Designing a minibinder against an IstB-like ATP-binding domain

The target, from a bacterial IstB-like ATP-binding domain-containing protein: MCVTLKHIELLAKGDWIDEPNNLLITGGAGAGKTHVACALCVTTLHQMRTVKYIRANYLLQESAHAHNEDNYYEYSNKMAGYDLLVIDDFGLMDLNLDKCRDLFEIIEARDCRKSTVIISQMPVANWYQLFGDNTYADACLSRMTSKAYRLDFPGRDRRVENK

The starting 85-residue minibinder: SNYFAKFMLFVFSVIRSGKMVLIFAMFIMKVQEDEENAKETLKEFFEKMEKYVKDKKDKKKLKKMKKLLFENADEFLEQFIDELD

This is the structural model for those sequences.
Amino acid sequence: MCVTLKHIELLAKGDWIDEPNNLLITGGAGAGKTHVACALCVTTLHQMRTVKYIRANYLLQESAHAHNEDNYYEYSNKMAGYDLLVIDDFGLMDLNLDKCRDLFEIIEARDCRKSTVIISQMPVANWYQLFGDNTYADACLSRMTSKAYRLDFPGRDRRVENK
Amino acid sequence: SNYFAKFMLFVFSVIRSGKMVLIFAMFIMKVQEDEENAKETLKEFFEKMEKYVKDKKDKKKLKKMKKLLFENADEFLEQFIDELD
Repeated sequence: MCVTLKHIELLAKGDWIDEPNNLLITGGAGAGKTHVACALCVTTLHQMRTVKYIRANYLLQESAHAHNEDNYYEYSNKMAGYDLLVIDDFGLMDLNLDKCRDLFEIIEARDCRKSTVIISQMPVANWYQLFGDNTYADACLSRMTSKAYRLDFPGRDRRVENK
Repeated sequence: SNYFAKFMLFVFSVIRSGKMVLIFAMFIMKVQEDEENAKETLKEFFEKMEKYVKDKKDKKKLKKMKKLLFENADEFLEQFIDELD
């Protein structure tokens, strides 16, 4: 489902970073989503706010590393503290119970406190499949999607175009 | 000339708010959805940015970039669409 001009006008009336609201950027392959994320980072830095951009798989790798060094609490508090956290390539990673827990802790700590941008090629409806049947799925997804703006990029993924 | 790179540097130099980010995102999405009308979509992008850009130096950048891209619209849009694939 493509975002209409009316939806953009409604979103543009509010300052979603300060309320805060999350932003879910989904849709087909290509660099358009990443370009929007870069613009978000630059805008937030102009406001003298802190920004972290990270790919989902690397976030989970850093979380696992922090656990191995008995440093996870410091890591998760740092990630919860950024004014804007941008998680790119969400859905291009394997999730197990430990990874879902780590992601949930960060999302929960940010819920209703700081804005999180989640960028994925997968429609939000398919994110339940990514979590599988684990304890954190509903809680994590609920917090990601509650009071979130959604931008759905139309995709021209040539690999699937003729099916 | 690399009009895509010039455009992106311009965008990053003038985007100051979440509203401007949304205007830029809408531009990308409409171009991807309807490439045949990309020139009109580019016109709409600049019209919206002109409403929200308030700084005098940024307005000057916007006017110069608008002129450059419309004088070279076909080449710019070809480059832009290629980068979005």

The target site spans helical residues around Ile8 and Trp16, a helical stretch from Ala31 to Gln47, and a strand carrying Tyr149, Leu151 and Phe153. All structures and mutation effects here are computed, not measured. Each mutant is compared with its parent, the best design so far, and its mutations are kept only if it does better.

True or false: K19W+M29I weakens predicted binding? The starting binder has no reliable pose, so its Lys19 and Met29, in helix 2, have no assignable contacts.

Prediction: False; binding becomes far stronger, and this mutant becomes the parent. Trp19 nestles against target Ile8, Leu11, Trp16 and Tyr149 and hydrogen-bonds to the Gly14 backbone, while Ile29 meets target Leu151 and Phe153. Both plausibly bury hydrophobic surface, though their contributions cannot be separated.

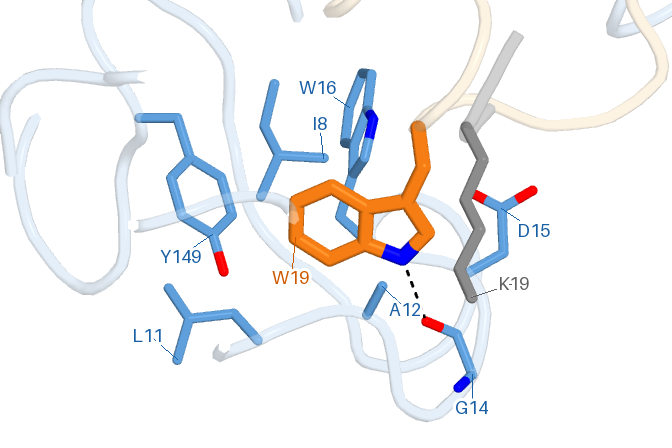
K19W, old side chain gray and new orange, with target residues including Ile8, Leu11, Trp16 and Tyr149 in blue. Throughout, dashed lines are the polar contacts of just the one model drawn; the text follows the consensus of the predictions, so the two can differ.

Were the binder to carry F12L+E83P, how would it fare? Its Phe12 rests on target Cys38, Ala39 and Val42; its Glu83 grazes target Ala31 and His35.

Prediction: Likely far worse, with no dependable pose. Leucine may underfill the ring's place, and proline may disturb binder helix 4.

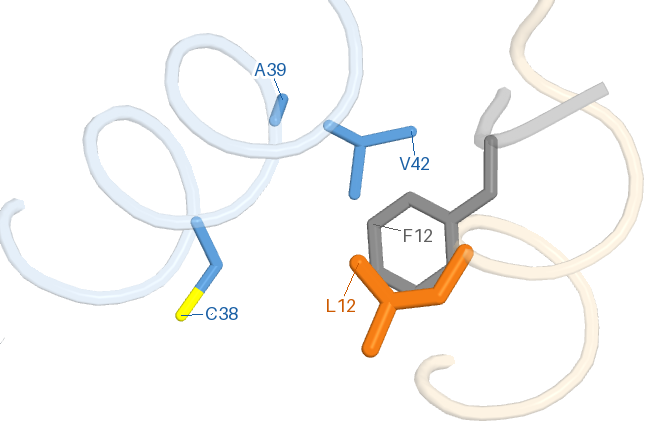
F12L beside target Cys38, Ala39 and Val42.

Assume S17G+I28T, where binder Ser17 skims target Asp15, Thr43 and Gln47, and binder Ile28 contacts target Phe153. Is binding predicted to drop?

Prediction: Yes, steeply, and placement becomes uncertain. Glycine may loosen the loop, and threonine offers the aromatic ring less nonpolar surface.

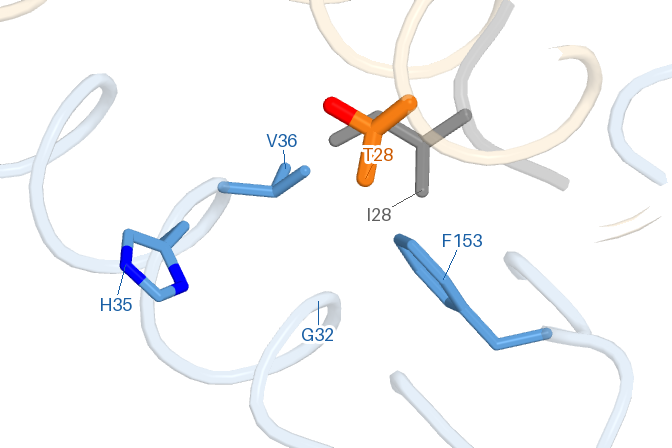
I28T near target Val36 and Phe153.

Weaker or stronger in the model: I15Y+R16K? Binder Ile15 brushes target Thr43 and His46; binder Arg16 makes a backbone hydrogen bond to target Gln47.

Prediction: Much weaker. No credible pose remains to explain why, though tyrosine may be too bulky for this loop.

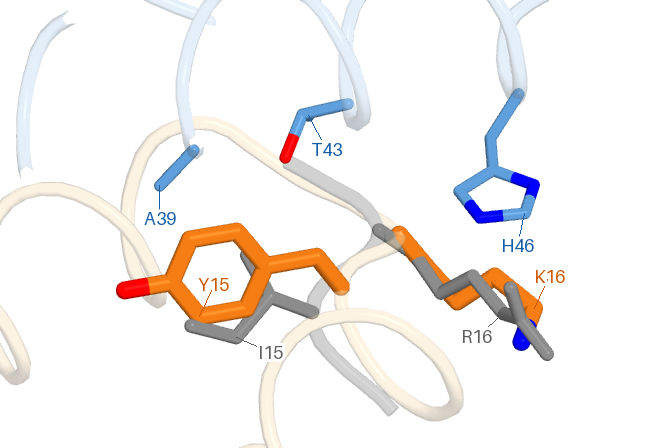
I15Y+R16K laid onto the parent's pose, near target Ala39, Thr43 and His46.

Does W19F+I28N weaken or strengthen predicted binding? Binder Trp19 occupies the patch around target Trp16, and binder Ile28 meets target Phe153.

Prediction: It weakens greatly, leaving no settled pose. Phenylalanine lacks tryptophan's hydrogen-bond donor, and polar asparagine probably suits the target's ring poorly.

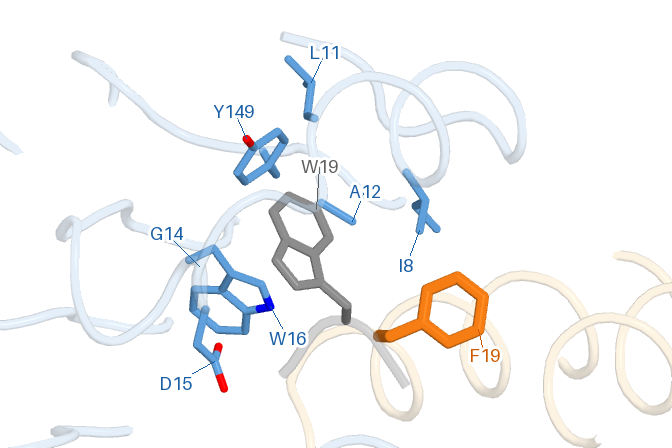
W19F laid onto the parent's pose, among target Ile8, Gly14, Trp16 and Tyr149.

True or false: I29F+E83Y lowers predicted affinity? Binder Ile29 lies against target Leu151 and Phe153, and binder Glu83 just reaches target Ala31 and His35.

Prediction: True, by a wide margin. The binder cannot be placed reliably, perhaps because one or both new rings crowd the interface.

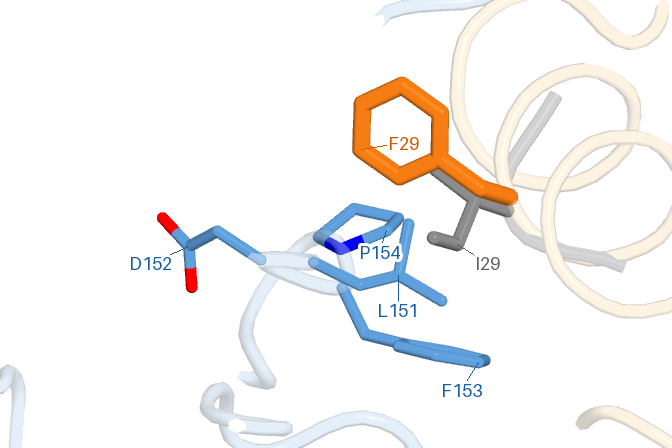
I29F beside target Leu151 and Phe153.

How would a binder carrying S17E+E83D fare? Its Ser17 lightly touches target Asp15, Thr43 and Gln47, as its Glu83 does target Ala31 and His35.

Prediction: Likely far worse than the parent. Asp83 hydrogen-bonds to target His35, but the binder shifts, losing backbone hydrogen bonds to target Asp15, His46 and Gln47. Binder Glu17 may be repelled by target Asp15.

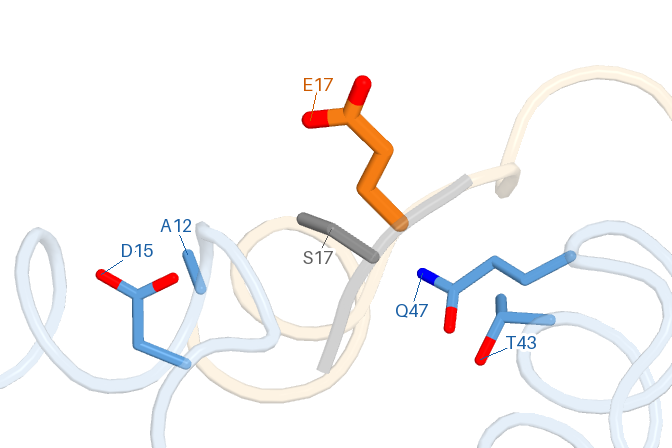
S17E near target Asp15, Thr43 and Gln47.

Suppose I15Y+S17M replaces two binder loop residues that both graze target Thr43. Is binding predicted to drop?

Prediction: Yes, sharply, with no trustworthy pose. Tyrosine again may crowd the loop, although methionine could share the blame.

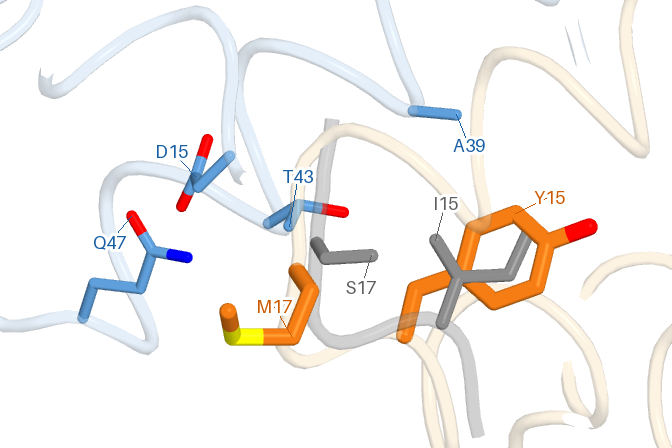
I15Y+S17M near target Asp15, Ala39, Thr43 and Gln47.

Weaker or stronger, as modelled: W19K+I29K? Binder Trp19 covers target Ile8, Leu11, Trp16 and Tyr149; binder Ile29 covers target Leu151 and Phe153.

Prediction: Weaker. The lysines keep target Ile8, Leu11 and Phe153 and hydrogen-bond to its backbone, but no longer pack against its Trp16, Tyr149 or Leu151. Their hydrocarbon stems seem to be partial substitutes for hydrophobic side chains.

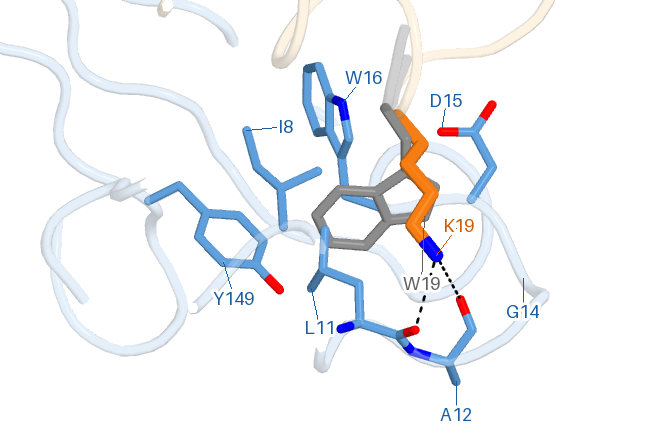
W19K among target Ile8, Leu11, Trp16 and Tyr149.

Does M26F+Y52K weaken or strengthen computed binding? Binder Met26 leans on target Val3, while binder Tyr52 skims target Ile8, Glu9 and Ala12.

Prediction: It weakens severely, and the pose is unresolved. A rigid ring may fit less well than flexible methionine, or lysine may suit this partly nonpolar edge poorly.

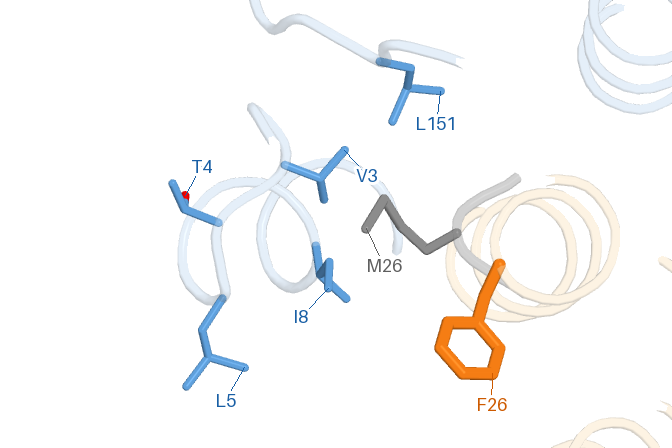
M26F near target Val3, Leu5 and Ile8.

True or false: F4Y+D85L gives weaker predicted binding? Binder Phe4 sits against target His35, and binder Asp85 forms a salt bridge with target Arg159.

Prediction: False; it is stronger, and this mutant is the new parent. Tyr4 hydrogen-bonds to target His35, which binder Leu84 now also contacts. Leu85 merely brushes target Asp157, and salt bridges to target Arg158 and Arg159 disappear. The gains around the histidine may outweigh these losses.

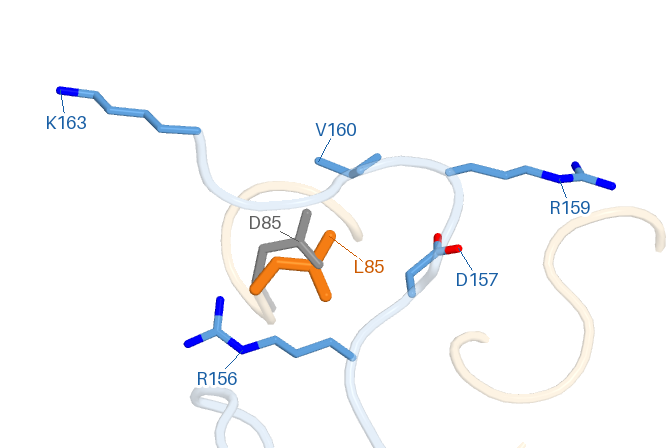
D85L near target Asp157 and Arg159.

Were I15M+I28V introduced, how would the binder compare? Its Ile15 grazes target Ala39, Thr43 and His46; its Ile28 contacts target Phe153.

Prediction: Likely far worse. Met15 gains a backbone hydrogen bond to target Thr43, but Val28 trades target Phe153 for Gly32 and Val36, and binder Trp19 and Leu22 lose some packing. Valine may be too short to seat helix 2 well.

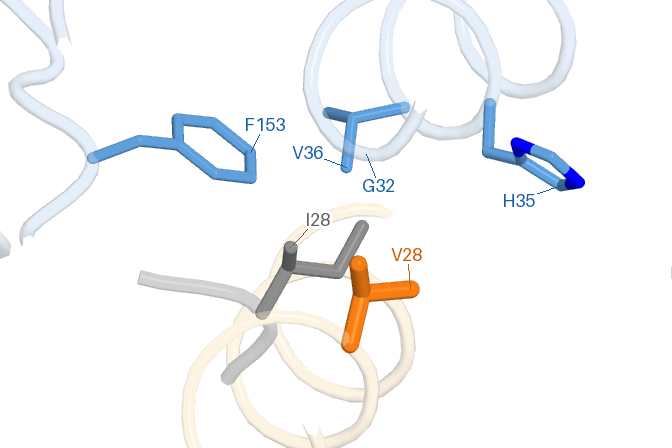
I28V among target Gly32, Val36 and Phe153.

Assume F12Y+I23V, where binder Phe12 covers target Cys38, Ala39 and Val42, and binder Ile23 meets target Ile8. Is binding expected to fall?

Prediction: Yes, heavily. Tyr12 hydrogen-bonds to target His35 but leaves Val42, binder Val23 makes no lasting contact, and the shifted binder loses backbone bonds to target Asp15, Trp16 and Gln47. The added hydroxyl may encourage a poorer alignment.

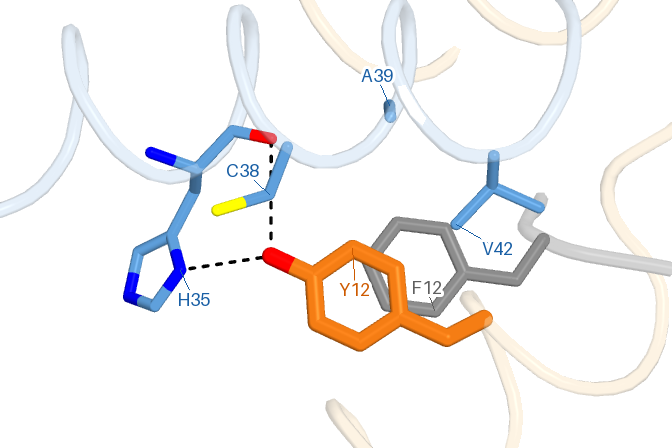
F12Y beside target His35, Cys38, Ala39 and Val42.

Weaker or stronger by prediction: F12I+A25K? Binder Phe12 lies over target Cys38, Ala39 and Val42, and binder Ala25 against target Val36 and Leu151.

Prediction: Far weaker. The binder adopts a different pose, with Ile12 on target Ala39 and Lys25 reaching target Thr34, Cys38 and Tyr53. Lysine probably cannot fit alanine's tight nonpolar space.

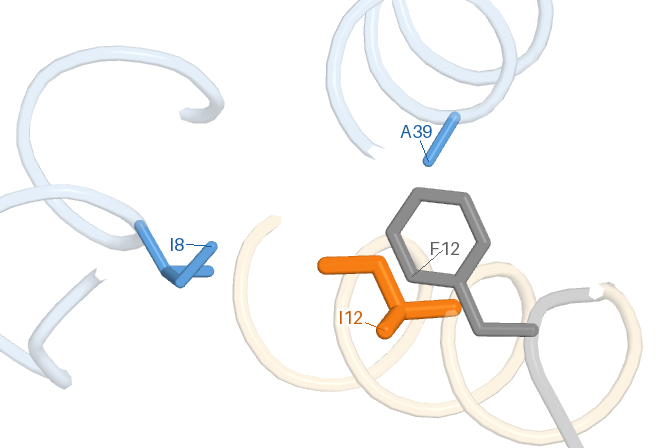
F12I with the parent laid onto the new pose, near target Ile8 and Ala39.

Does L69V+L84I weaken or strengthen modelled binding? Binder Leu69 has no persistent target contact; binder Leu84 touches target His35 and shares a backbone hydrogen bond with target Ala31.

Prediction: It weakens greatly. The pose shifts, Ile84 only skims target Gly30 to Gly32, and backbone bonds to target His46 and Gln47 vanish. Both replacements are beta-branched, which may unsettle helix 4.

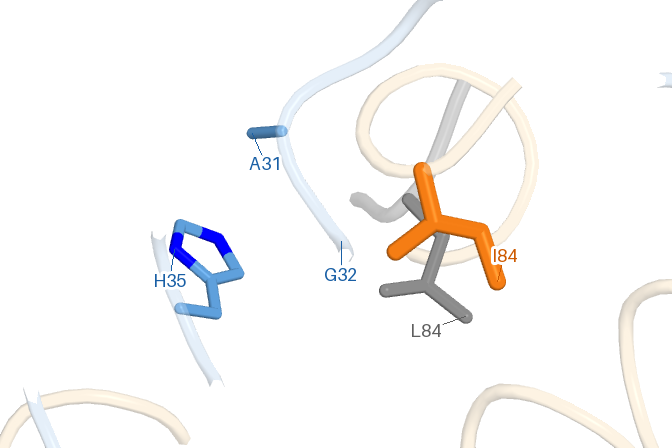
L84I near target Ala31, Gly32 and His35.

True or false: Y4S+M26I reduces predicted affinity? Binder Tyr4 hydrogen-bonds to target His35, and binder Met26 rests on target Val3 and Leu5.

Prediction: True. Neither new residue holds a target contact, and the binder shifts. Both side chains probably lack the necessary reach.

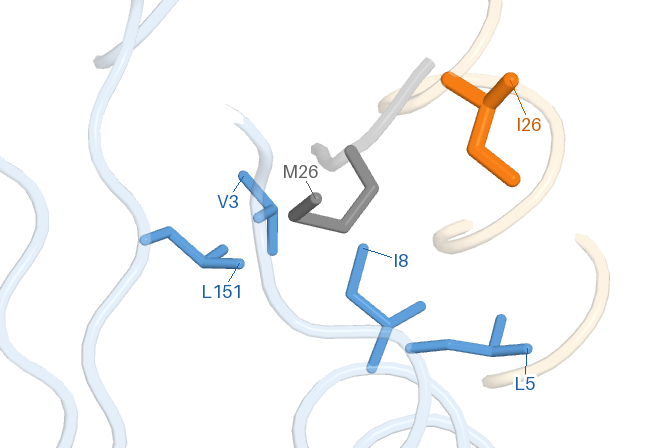
M26I near target Val3, Leu5 and Ile8.

How would the binder fare with Y4F+Q32M? Its Tyr4 hydrogen-bonds to target His35, and its Gln32 lies against target Pro154.

Prediction: Likely worse than the parent. Met32 adds contact with target Phe153. Binder Phe4 touches target His35 without a hydrogen bond, and binder Phe24 loses its packing there. This suggests the hydroxyl helps, though its effect is not isolated.

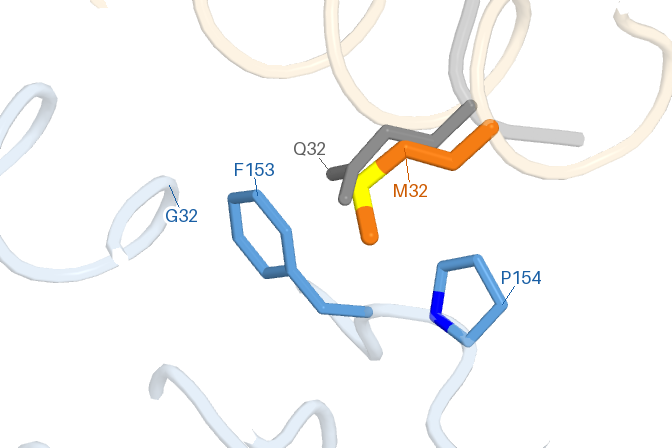
Q32M beside target Phe153 and Pro154.

Assume I15L+Y52F, where binder Ile15 brushes target Ala39, Thr43 and His46, and binder Tyr52 contacts target Ile8 and hydrogen-bonds to its backbone. Is binding predicted to drop?

Prediction: No, it rises, and both mutations are kept. Leu15 makes a backbone hydrogen bond to target Thr43, and Phe52 covers target Ile8 and Ala12. Binder Met15 makes that bond in a much poorer mutant, so nonpolar fit may matter more.

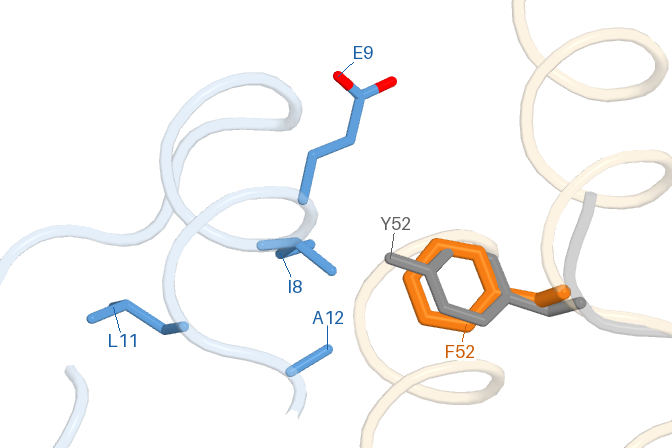
Y52F beside target Ile8 and Ala12.

The best design, predicted to bind far better than the start, carries F4Y+I15L+K19W+M29I+Y52F+D85L: SNYYAKFMLFVFSVLRSGWMVLIFAMFIIKVQEDEENAKETLKEFFEKMEKFVKDKKDKKKLKKMKKLLFENADEFLEQFIDELL

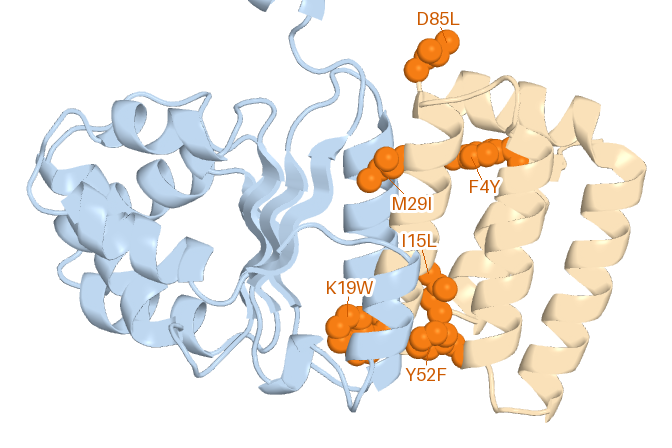
The final complex, target pale blue and binder pale orange, with side chains that differ from the start as orange spheres.

The predictions favor a hydrophobic face on binder helix 2: Trp19 in the patch around target Trp16, small Ala25 against target Val36 and Leu151, flexible Met26 reaching target Val3 and Leu5, and Ile28 and Ile29 on target Phe153. Around it, they favor binder Phe12 on the helix bearing target Ala39, binder Tyr4 and Leu84 at target His35, and binder Phe52 over target Ile8 and Ala12. The binder's turn from Leu15 to Gly18 supplies backbone hydrogen bonds.

Because mutations come in pairs, each preference is an inference. The predictions argue against smaller or polar residues at binder position 28, lysine on the hydrophobic face, replacing Phe12 or Ser17, and aromatic rings at 15, 26 or 29. A new hydrogen bond appears to be a poor trade when the rest of the binder moves out of place.